Nanobody variants against bacterial glycine cleavage system H protein

Target, the H protein: MNIPQDLKYTQDHEWVRIEGDEATVGITDFAQGELGDIVYIEVETVGESLDKEAVFGTVEAVKTVSDLFLPLSGEIKVFNEELEDSPELVNDDPYDQGWIIKMKISDLSQIEALLTHEGYQAVIS

Starting binder, a nanobody: QLQLVESGGGLVQAGGSMRLSCAASRNIVYFIVGWHRQAPGKQRELVAKINRRRIKYADSVKGRFTISRDNTKNTVYLQMNSLKVEDTAVYYCAAYDVLEKEDYWGQGTQVTVSS

The two are predicted to dock like this:
């Protein structure tokens, strides 16, 4: 189970790479394994500002659909357009090519509440 | 396997309209489906594709062509309005199976736009 040490995590299995007031968000290796083969990713919230824990999109696997929860309050700037033709990148490369959105963080104080890799390891144990 | 059969092509005057249909031999719900065209002496180009609610058009056809699908009939449509002579081409239905990572192509249907 791959849990990169340089990322932050949520209890809803999102990972977050933070670079100043910007963040890249995806789902963890654990989450993609639990979902199985991903066939579609829906994000209709690009350009919107949403609160932490709001649903910003969905992931459709063969037999299930799961909500994607925003890990930090902010504005969704970019959806990964490679996922339009290759949603399986989320299965195959969840922490690199499988990123889902990039966003601008509106409340940097919320970063302290995100899980470290150790905290996330405890969630999935 | 998946078989795709295009219909609806033919001869039309410039400014006219035409609707192409593509019948799939089975359920295409997990497929990205669309239309490509190839004019004489040119490379095949994307015209339109549809994946769930997400639709993409080539710049040359935006505002004139509309792609749609009816999953209950396993059929994809291309409504072509305000046709131009440069729209003359063989139009191919294409489907990409997201699960198997395979492309399928129809035989093509000729569209000829006369001035």
């Amino acid at each position: 189970m791959n849990i990169p040490q340089d990322l932050k995590y949520t209890q809803d299995h999102e990972w977050v790479r933070i670079e100043g007031d910007e963040a890249t968000v995806g789902i963890t290796d654990f989450a993609q394994g639990e979902l199985g083969d991903i066939v579609y990713i829906e994000v209709e919230t690009v350009g919107e500002s949403l609160d932490k824990e709001a649903v910003f999109g969905t992931v459709e696997a063969v037999k299930t659909v799961s909500d994607l929860f925003l890990p930090l309050s902010g504005e969704i700037k970019v959806f990964n357009e490679e996922l339009e033709d290759s949603p399986e990148l989320v299965n195959d490369d969840p922490y690199d090519q499988g990123w889902i959105i990039k966003m601008k963080i509106s409340d940097l104080s919320q970063i302290e509440a995100l899980l470290t890799h150790e905290g996330y390891q405890a969630v999935i144990s | 396997q998946l078989q795709l059969v295009e219909s609806g092509g033919g001869l039309v005057q410039a400014g006219g309209s035409m609707r192409l249909s593509c019948a799939a031999s089975r359920n295409i719900v997990y497929f990205i489906v669309g239309w490509h065209r190839q004019a004489p002496g040119k490379q095949r180009e994307l015209v339109a594709k549809i994946n769930r609610r997400r639709i993409k058009y080539a710049d040359s056809v935006k505002g004139r062509f509309t792609i749609s699908r009816d999953n209950t009939k396993n059929t994809v449509y291309l409504q072509m309005n305000s046709l131009k002579v440069e729209d003359t081409a063989v139009y191919y239905c294409a489907a990409y199976d997201v699960l198997e990572k395979e492309d399928y192509w129809g035989q093509g249907t000729q569209v000829t736009v006369s001035s």

The site was an acidic face of the target, with Asp37, Glu42, Glu44, Glu60, Glu84, Asp85, Glu88 and Asp92 alongside the uncharged Ile38, Val39, Tyr40, Val62, Ser86 and Pro87. All structures and outcomes here were computed, and none was measured in an assay.

Each variant was built on, and compared with, the best design so far, called the reference. Substitutions were always in the binder, whose numbering is sequential and follows no antibody scheme. The starting design could not be placed reliably on the target.

The first variant combined Ile32Lys in CDR1 with Arg52Tyr in CDR2, where neither old residue had assignable contacts. With both introduced, binding was predicted to weaken. The variant also lacked a reliable placement, so contacts could not explain the loss.

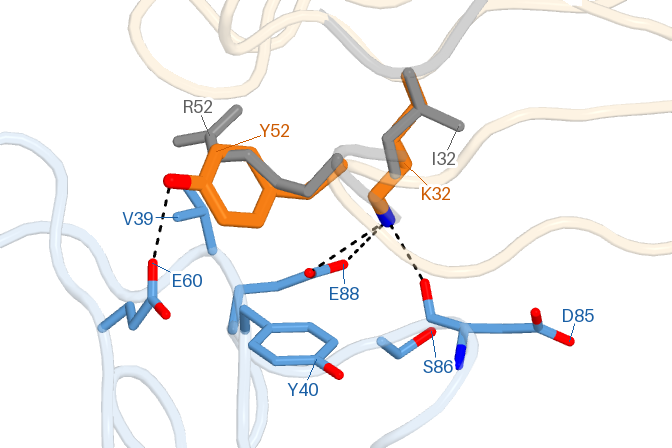
Arg52Tyr and Ile32Lys near target Tyr40, Glu60 and Asp85, with the old binder laid onto the new pose, old side chains gray, new ones orange and target residues blue. Throughout, dashed lines are the polar contacts of just the one model drawn; the description keeps to bonds found in a majority of the models.

Ile32Arg changed the same CDR1 isoleucine alone, its partners still unknown. Swapped into the reference, it impaired predicted binding. The binder's position remained uncertain, leaving no structural explanation.

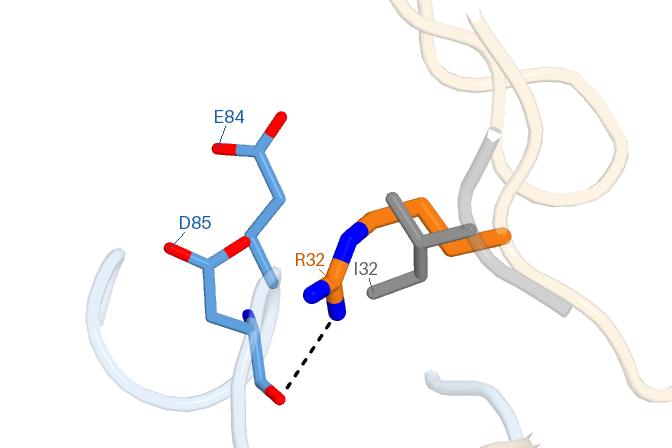
Ile32Arg with target Glu84 and Asp85.

Arg54Lys in CDR2 and Tyr96Arg in CDR3 replaced two more residues without defined contacts. Modelling indicated a stronger interface, and this variant became the reference. The binder now had a definite pose. Its Lys54 lay against target Tyr40 and Glu84, forming a salt bridge with the latter, while its Arg96 hydrogen-bonded to the backbone of target Asp85 and paired with target Glu88. Well-placed positive charges probably suited these acids, though this comparison could not divide the credit.

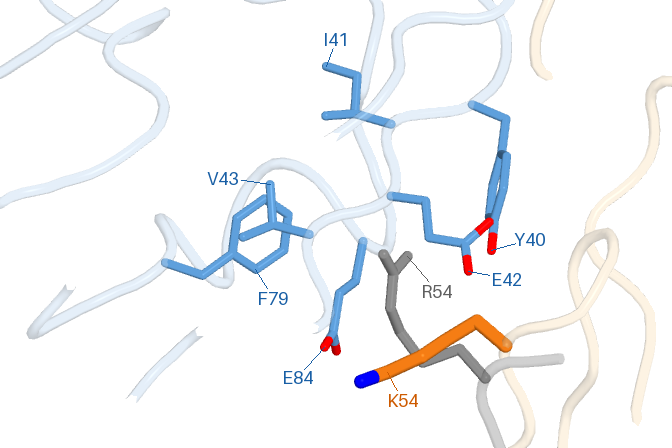
Arg54Lys with target Tyr40, Glu42 and Glu84.

Val98Ile enlarged a CDR3 side chain that rested on target Val39 and Pro87. Affinity was estimated to be higher than that of the reference, and the substitution was carried forward. Ile98 kept the same partners, and its extra carbon may have filled this nonpolar patch more fully.

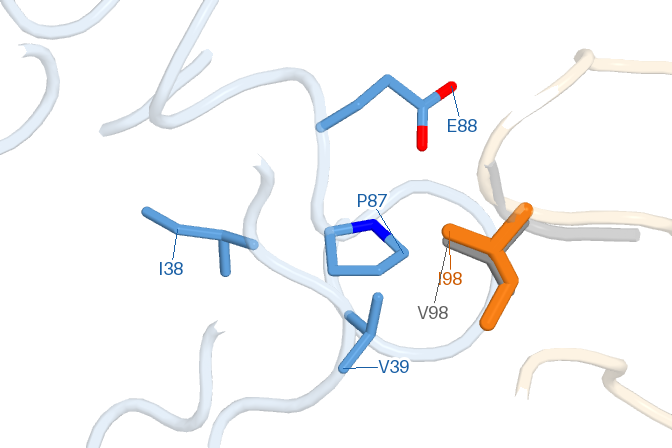
Val98Ile with target Val39 and Pro87.

Lys49Asn replaced a CDR2 lysine that formed a salt bridge with target Asp85. The prediction came out worse. The shorter, neutral Asn49 hardly reached that aspartate. Binder Lys56 gained salt bridges to target Glu84 and Asp85, but these apparently did not make up for the lost pair.

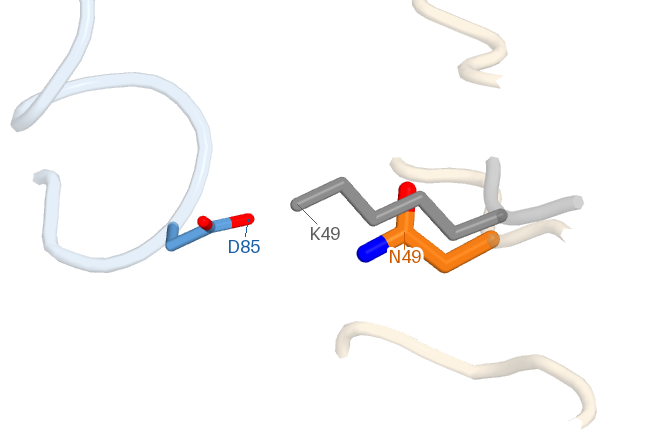
Lys49Asn with target Asp85.

Asn51Arg and Lys54Arg came together in CDR2. Asn51 had hydrogen-bonded to the backbone of target Val39 and touched target Tyr40. Lys54 had paired with target Glu84 and made a backbone hydrogen bond to target Tyr40. Introducing both was expected to lower binding sharply. No dependable pose remained, perhaps because the bulkier arginines disturbed these contacts, though either could have been responsible.

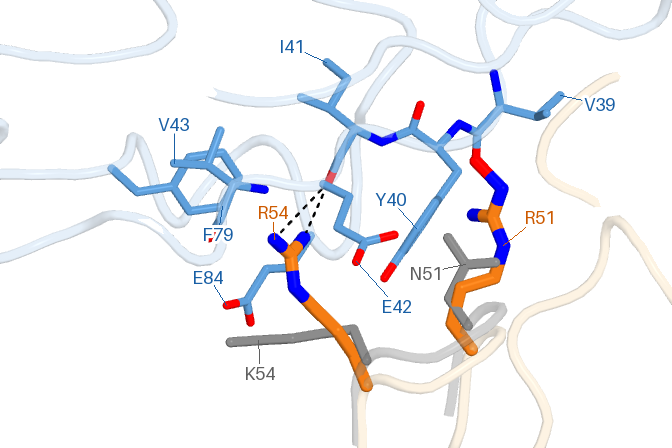
Lys54Arg and Asn51Arg with target Val39, Tyr40 and Glu84.

Arg96Tyr and Ile98Val restored the original CDR3. Arg96 had engaged target Asp85 and Glu88, and Ile98 had covered target Val39 and Pro87. With both reverted, binding was predicted to weaken. Tyr96 touched target Glu88 and hydrogen-bonded to it, while Val98 kept the same nonpolar partners. The smaller valine and the lost salt bridge may both have contributed. This variant differed from the start only by Lys54 yet retained a pose, suggesting that this lysine helped to seat the binder.

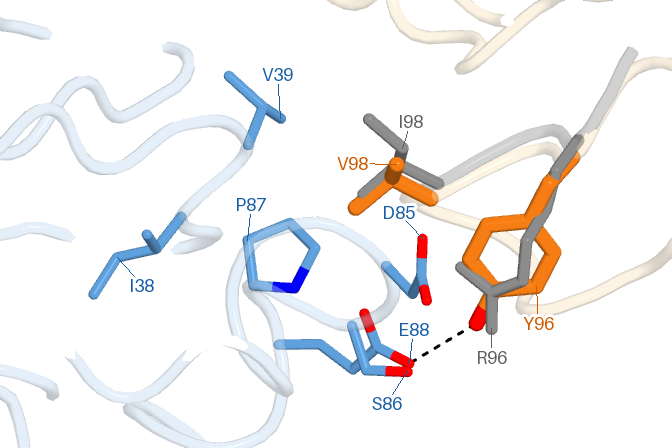
Ile98Val and Arg96Tyr with target Val39, Asp85, Pro87 and Glu88.

Ile32Lys was then made alone, at an isoleucine that now lay against target Asp85. Placed in the reference, it severely impaired modelled binding, and the pose became uncertain. Despite the neighbouring acid, the position may have needed a compact nonpolar side chain more than a long charged one.

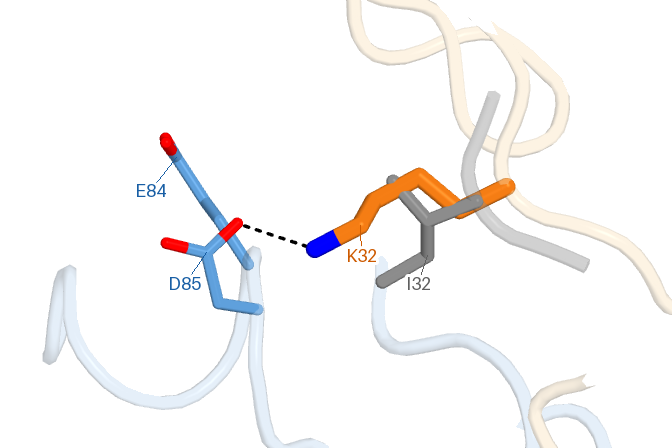
Ile32Lys with target Glu84 and Asp85.

Arg52Lys exchanged an arginine that touched target Tyr40 and Glu60 and formed a salt bridge with the glutamate. Modelling left the interface about as strong as before, and the reference was kept. Lys52 retained the bridge and the tyrosine contact, though not the packing against the glutamate, so either basic residue seemed adequate.

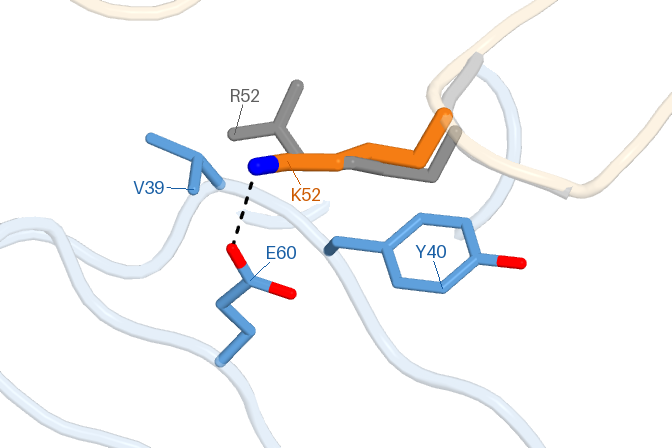
Arg52Lys with target Val39, Tyr40 and Glu60.

Ile32Lys and Ile98Lys replaced the isoleucines facing target Asp85 and the target's Val39 and Pro87 patch, respectively. Estimated affinity fell far below that of the reference, with no trustworthy pose. Ile32Lys had been very damaging alone, so the effect of Lys98 could not be separated.

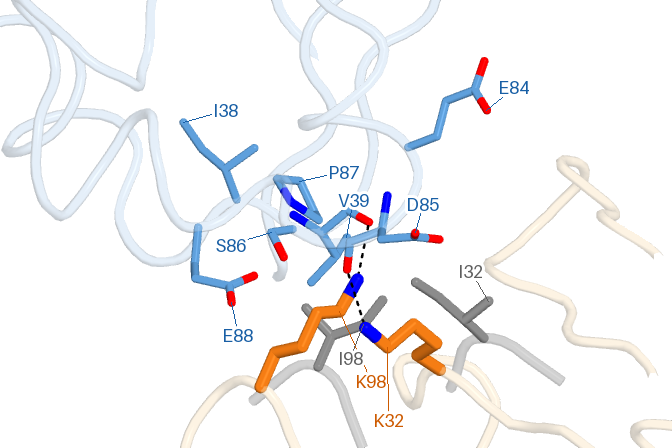
Ile98Lys and Ile32Lys with target Val39, Asp85 and Pro87.

Arg53Trp in CDR2 was paired with Lys101Tyr in CDR3. Arg53 had formed a salt bridge with target Glu42, while Lys101 had touched target Glu88 and paired with target Asp92. The computed verdict was far worse, and the binder could not be placed. Neutral aromatic rings cannot form salt bridges, which probably mattered at one or both positions.

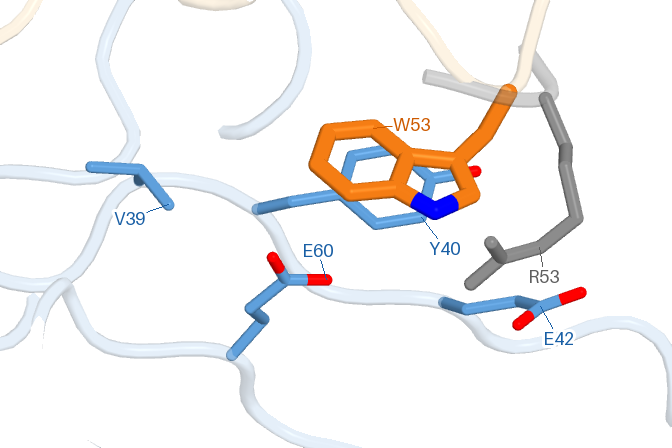
Arg53Trp with target Tyr40, Glu42 and Glu60.

Tyr30Leu and Ile32Arg both altered CDR1. Tyr30 had rested on target Val39 and Val62 and hydrogen-bonded to the latter's backbone, and Ile32 had touched target Asp85. Introducing the pair was predicted to lower binding greatly. The pose was unresolved, and either the missing ring or the charge at position 32 might have been the cause.

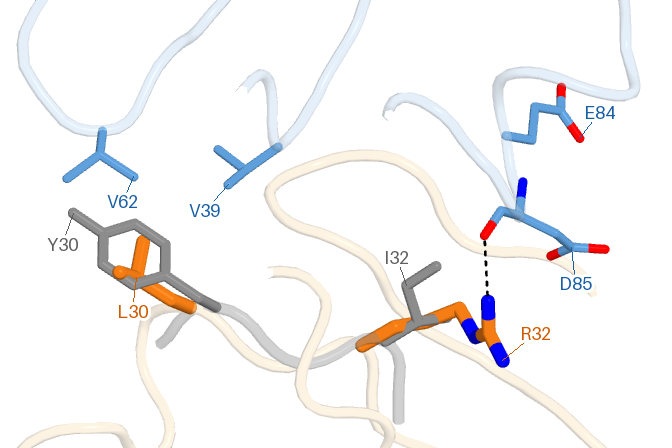
Ile32Arg and Tyr30Leu with target Val39, Val62 and Asp85.

Ile98Tyr put an aromatic ring where isoleucine had met target Val39 and Pro87. With this substitution, binding was expected to weaken greatly. No reliable contacts emerged, but tyrosine was plausibly too large or too polar for a spot that accepted valine and isoleucine.

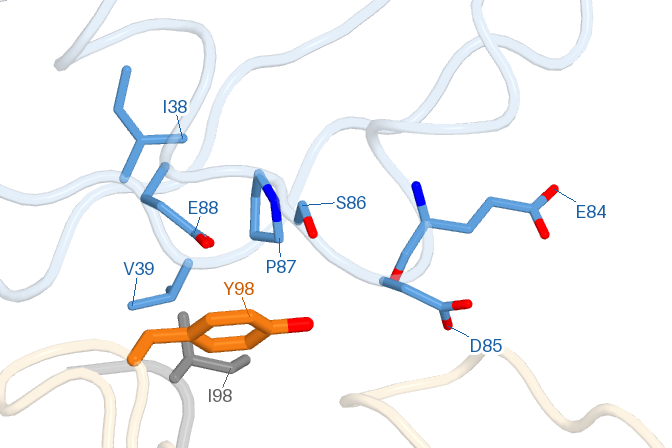
Ile98Tyr with target Ile38, Val39 and Pro87.

Tyr30Phe and Arg96Phe replaced the residues that hydrogen-bonded to the target backbone at Val62 and Asp85, respectively. Swapped into the reference, they strongly impaired predicted binding and left the placement in doubt. Phenylalanine's side chain could supply neither those bonds nor the salt bridge to target Glu88, although which loss mattered most was unclear.

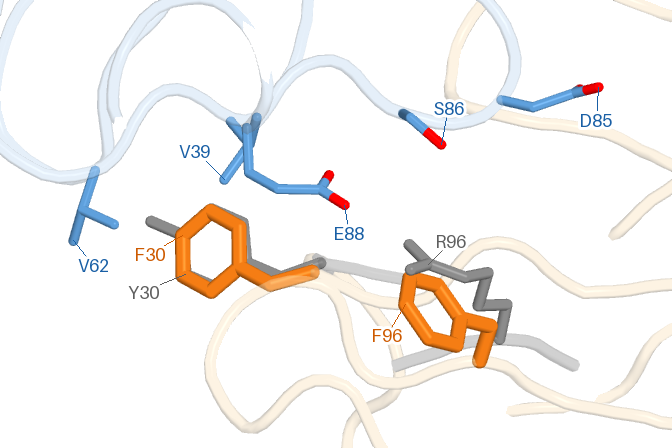
Tyr30Phe and Arg96Phe with target Val39, Val62, Asp85 and Glu88.

Arg53Phe changed only the arginine paired with target Glu42. Modelling indicated a much weaker interface, without a settled pose. This single substitution suggested that position 53 needed its positive charge, tolerated a ring poorly, or both.

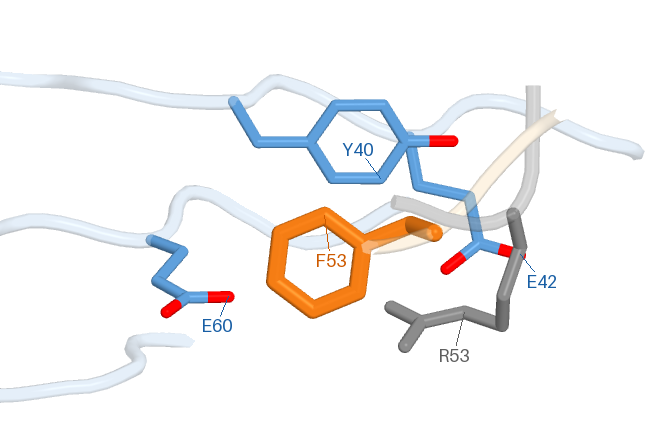
Arg53Phe with target Tyr40, Glu42 and Glu60.

Ile32Arg and Arg53Lys altered the residues that contacted target Asp85 and Glu42, respectively. The variant's affinity was estimated to be far lower than that of the reference, and its contacts could not be assigned. Arg32 was the likelier cause, since it had already hurt on its own, whereas Lys53 preserved the charge.

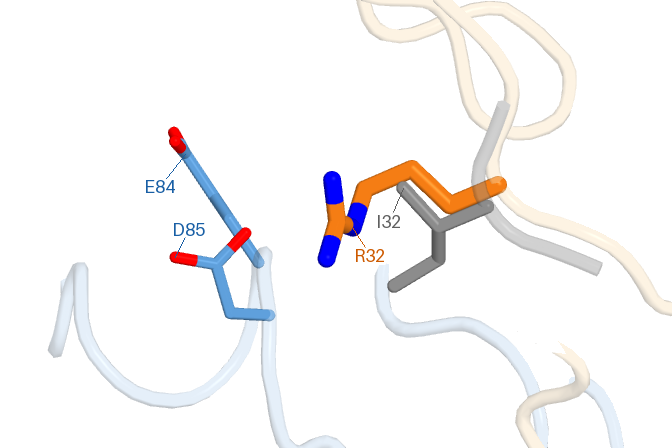
Ile32Arg with target Glu84 and Asp85.

Arg52His and Ile98Arg replaced the arginine beside target Tyr40 and Glu60 and the isoleucine on target Val39 and Pro87. The prediction was far worse, with no clear binding orientation. A mostly neutral histidine could have lost the salt bridge, and arginine could have brought charge onto a nonpolar patch, but neither effect was isolated.

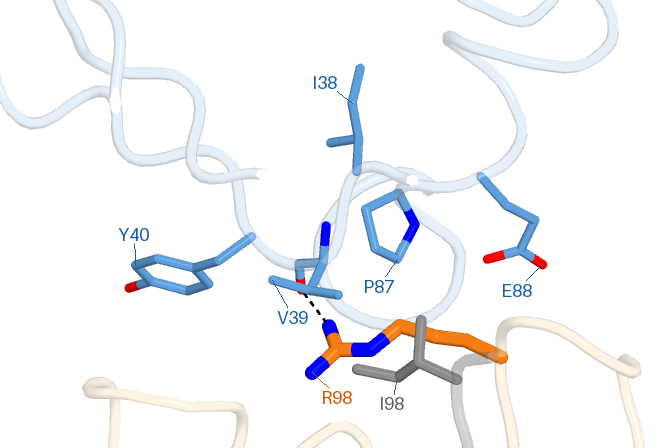
Ile98Arg with target Val39, Tyr40 and Pro87.

Ile98Asp put a short acidic side chain in place of the isoleucine touching target Val39 and Pro87. Introducing it lowered computed binding steeply, and no reliable pose was found. Aspartate probably gave up the nonpolar packing and may also have been repelled by the acidic surface.

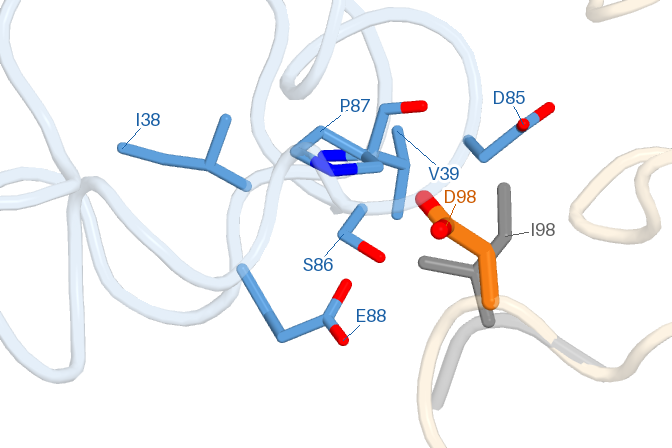
Ile98Asp, with the variant laid onto the earlier design's pose, near target Val39, Pro87 and Glu88.

Arg53Lys was combined with Asp103Glu in CDR3. Arg53 had paired with target Glu42, while Asp103 had made no lasting contact with the target. With both introduced, binding was predicted to improve greatly, and the variant became the reference. Lys53 kept the salt bridge and Glu103 still had no consistent partner, so the contacts did not explain the gain, and neither substitution could be credited alone.

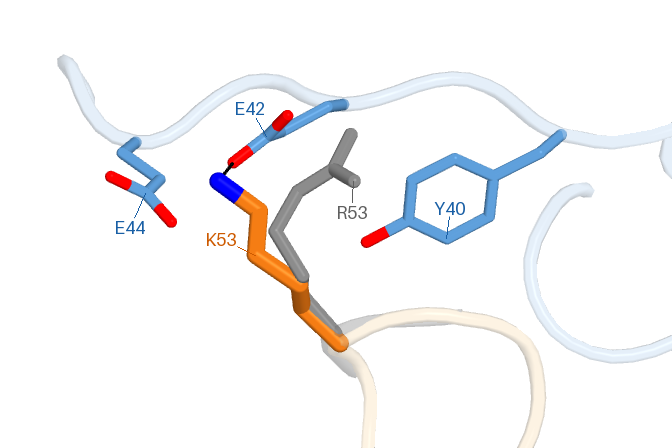
Arg53Lys with target Tyr40, Glu42 and Glu44.

That variant was the best overall, carrying Arg53Lys, Arg54Lys, Tyr96Arg, Val98Ile and Asp103Glu. It was predicted to bind far better than the start, with moderate confidence in the modelled interface.

Final binder: QLQLVESGGGLVQAGGSMRLSCAASRNIVYFIVGWHRQAPGKQRELVAKINRKKIKYADSVKGRFTISRDNTKNTVYLQMNSLKVEDTAVYYCAARDILEKEEYWGQGTQVTVSS

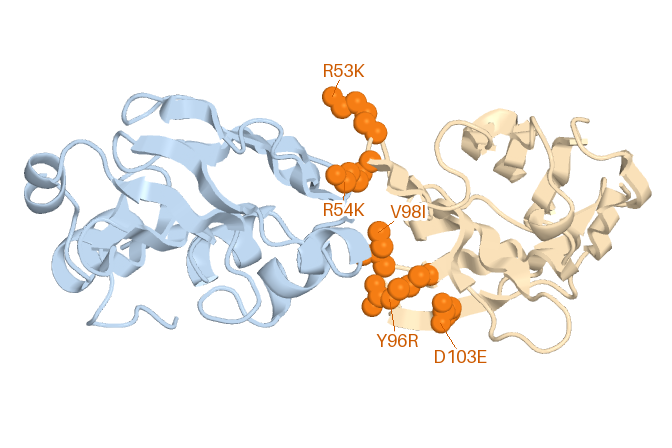
The whole final complex, with the target pale blue, the binder pale orange and the side chains that differ from the start as orange spheres.

The predictions favored a binder that met the target's acids with basic side chains at particular positions. Binder Lys49, Arg52, Lys53 and Lys54 in CDR2 paired with target Asp85, Glu60, Glu42 and Glu84, respectively, and binder Arg96 and Lys101 in CDR3 with target Glu88 and Asp92. Either lysine or arginine served at position 52. The lysines at 53 and 54 each arrived with a second substitution, Glu103 and Arg96 respectively, and were best supported in that company.

The predictions also favored uncharged contacts among these salt bridges: binder Ile98 on target Val39 and Pro87, binder Tyr30 on target Val39 and Val62, binder Ile32 against target Asp85, and binder Asn51 bonded to the backbone of target Val39. Binder Leu99 touched target Asp37 and Val62 but was never varied. The clearest things to avoid in the binder were lysine or arginine at 32, asparagine at 49, phenylalanine at 53, and tyrosine or aspartate at 98. Even on this acidic face, positive charge appeared useful only where it could reach an acid without displacing nonpolar packing.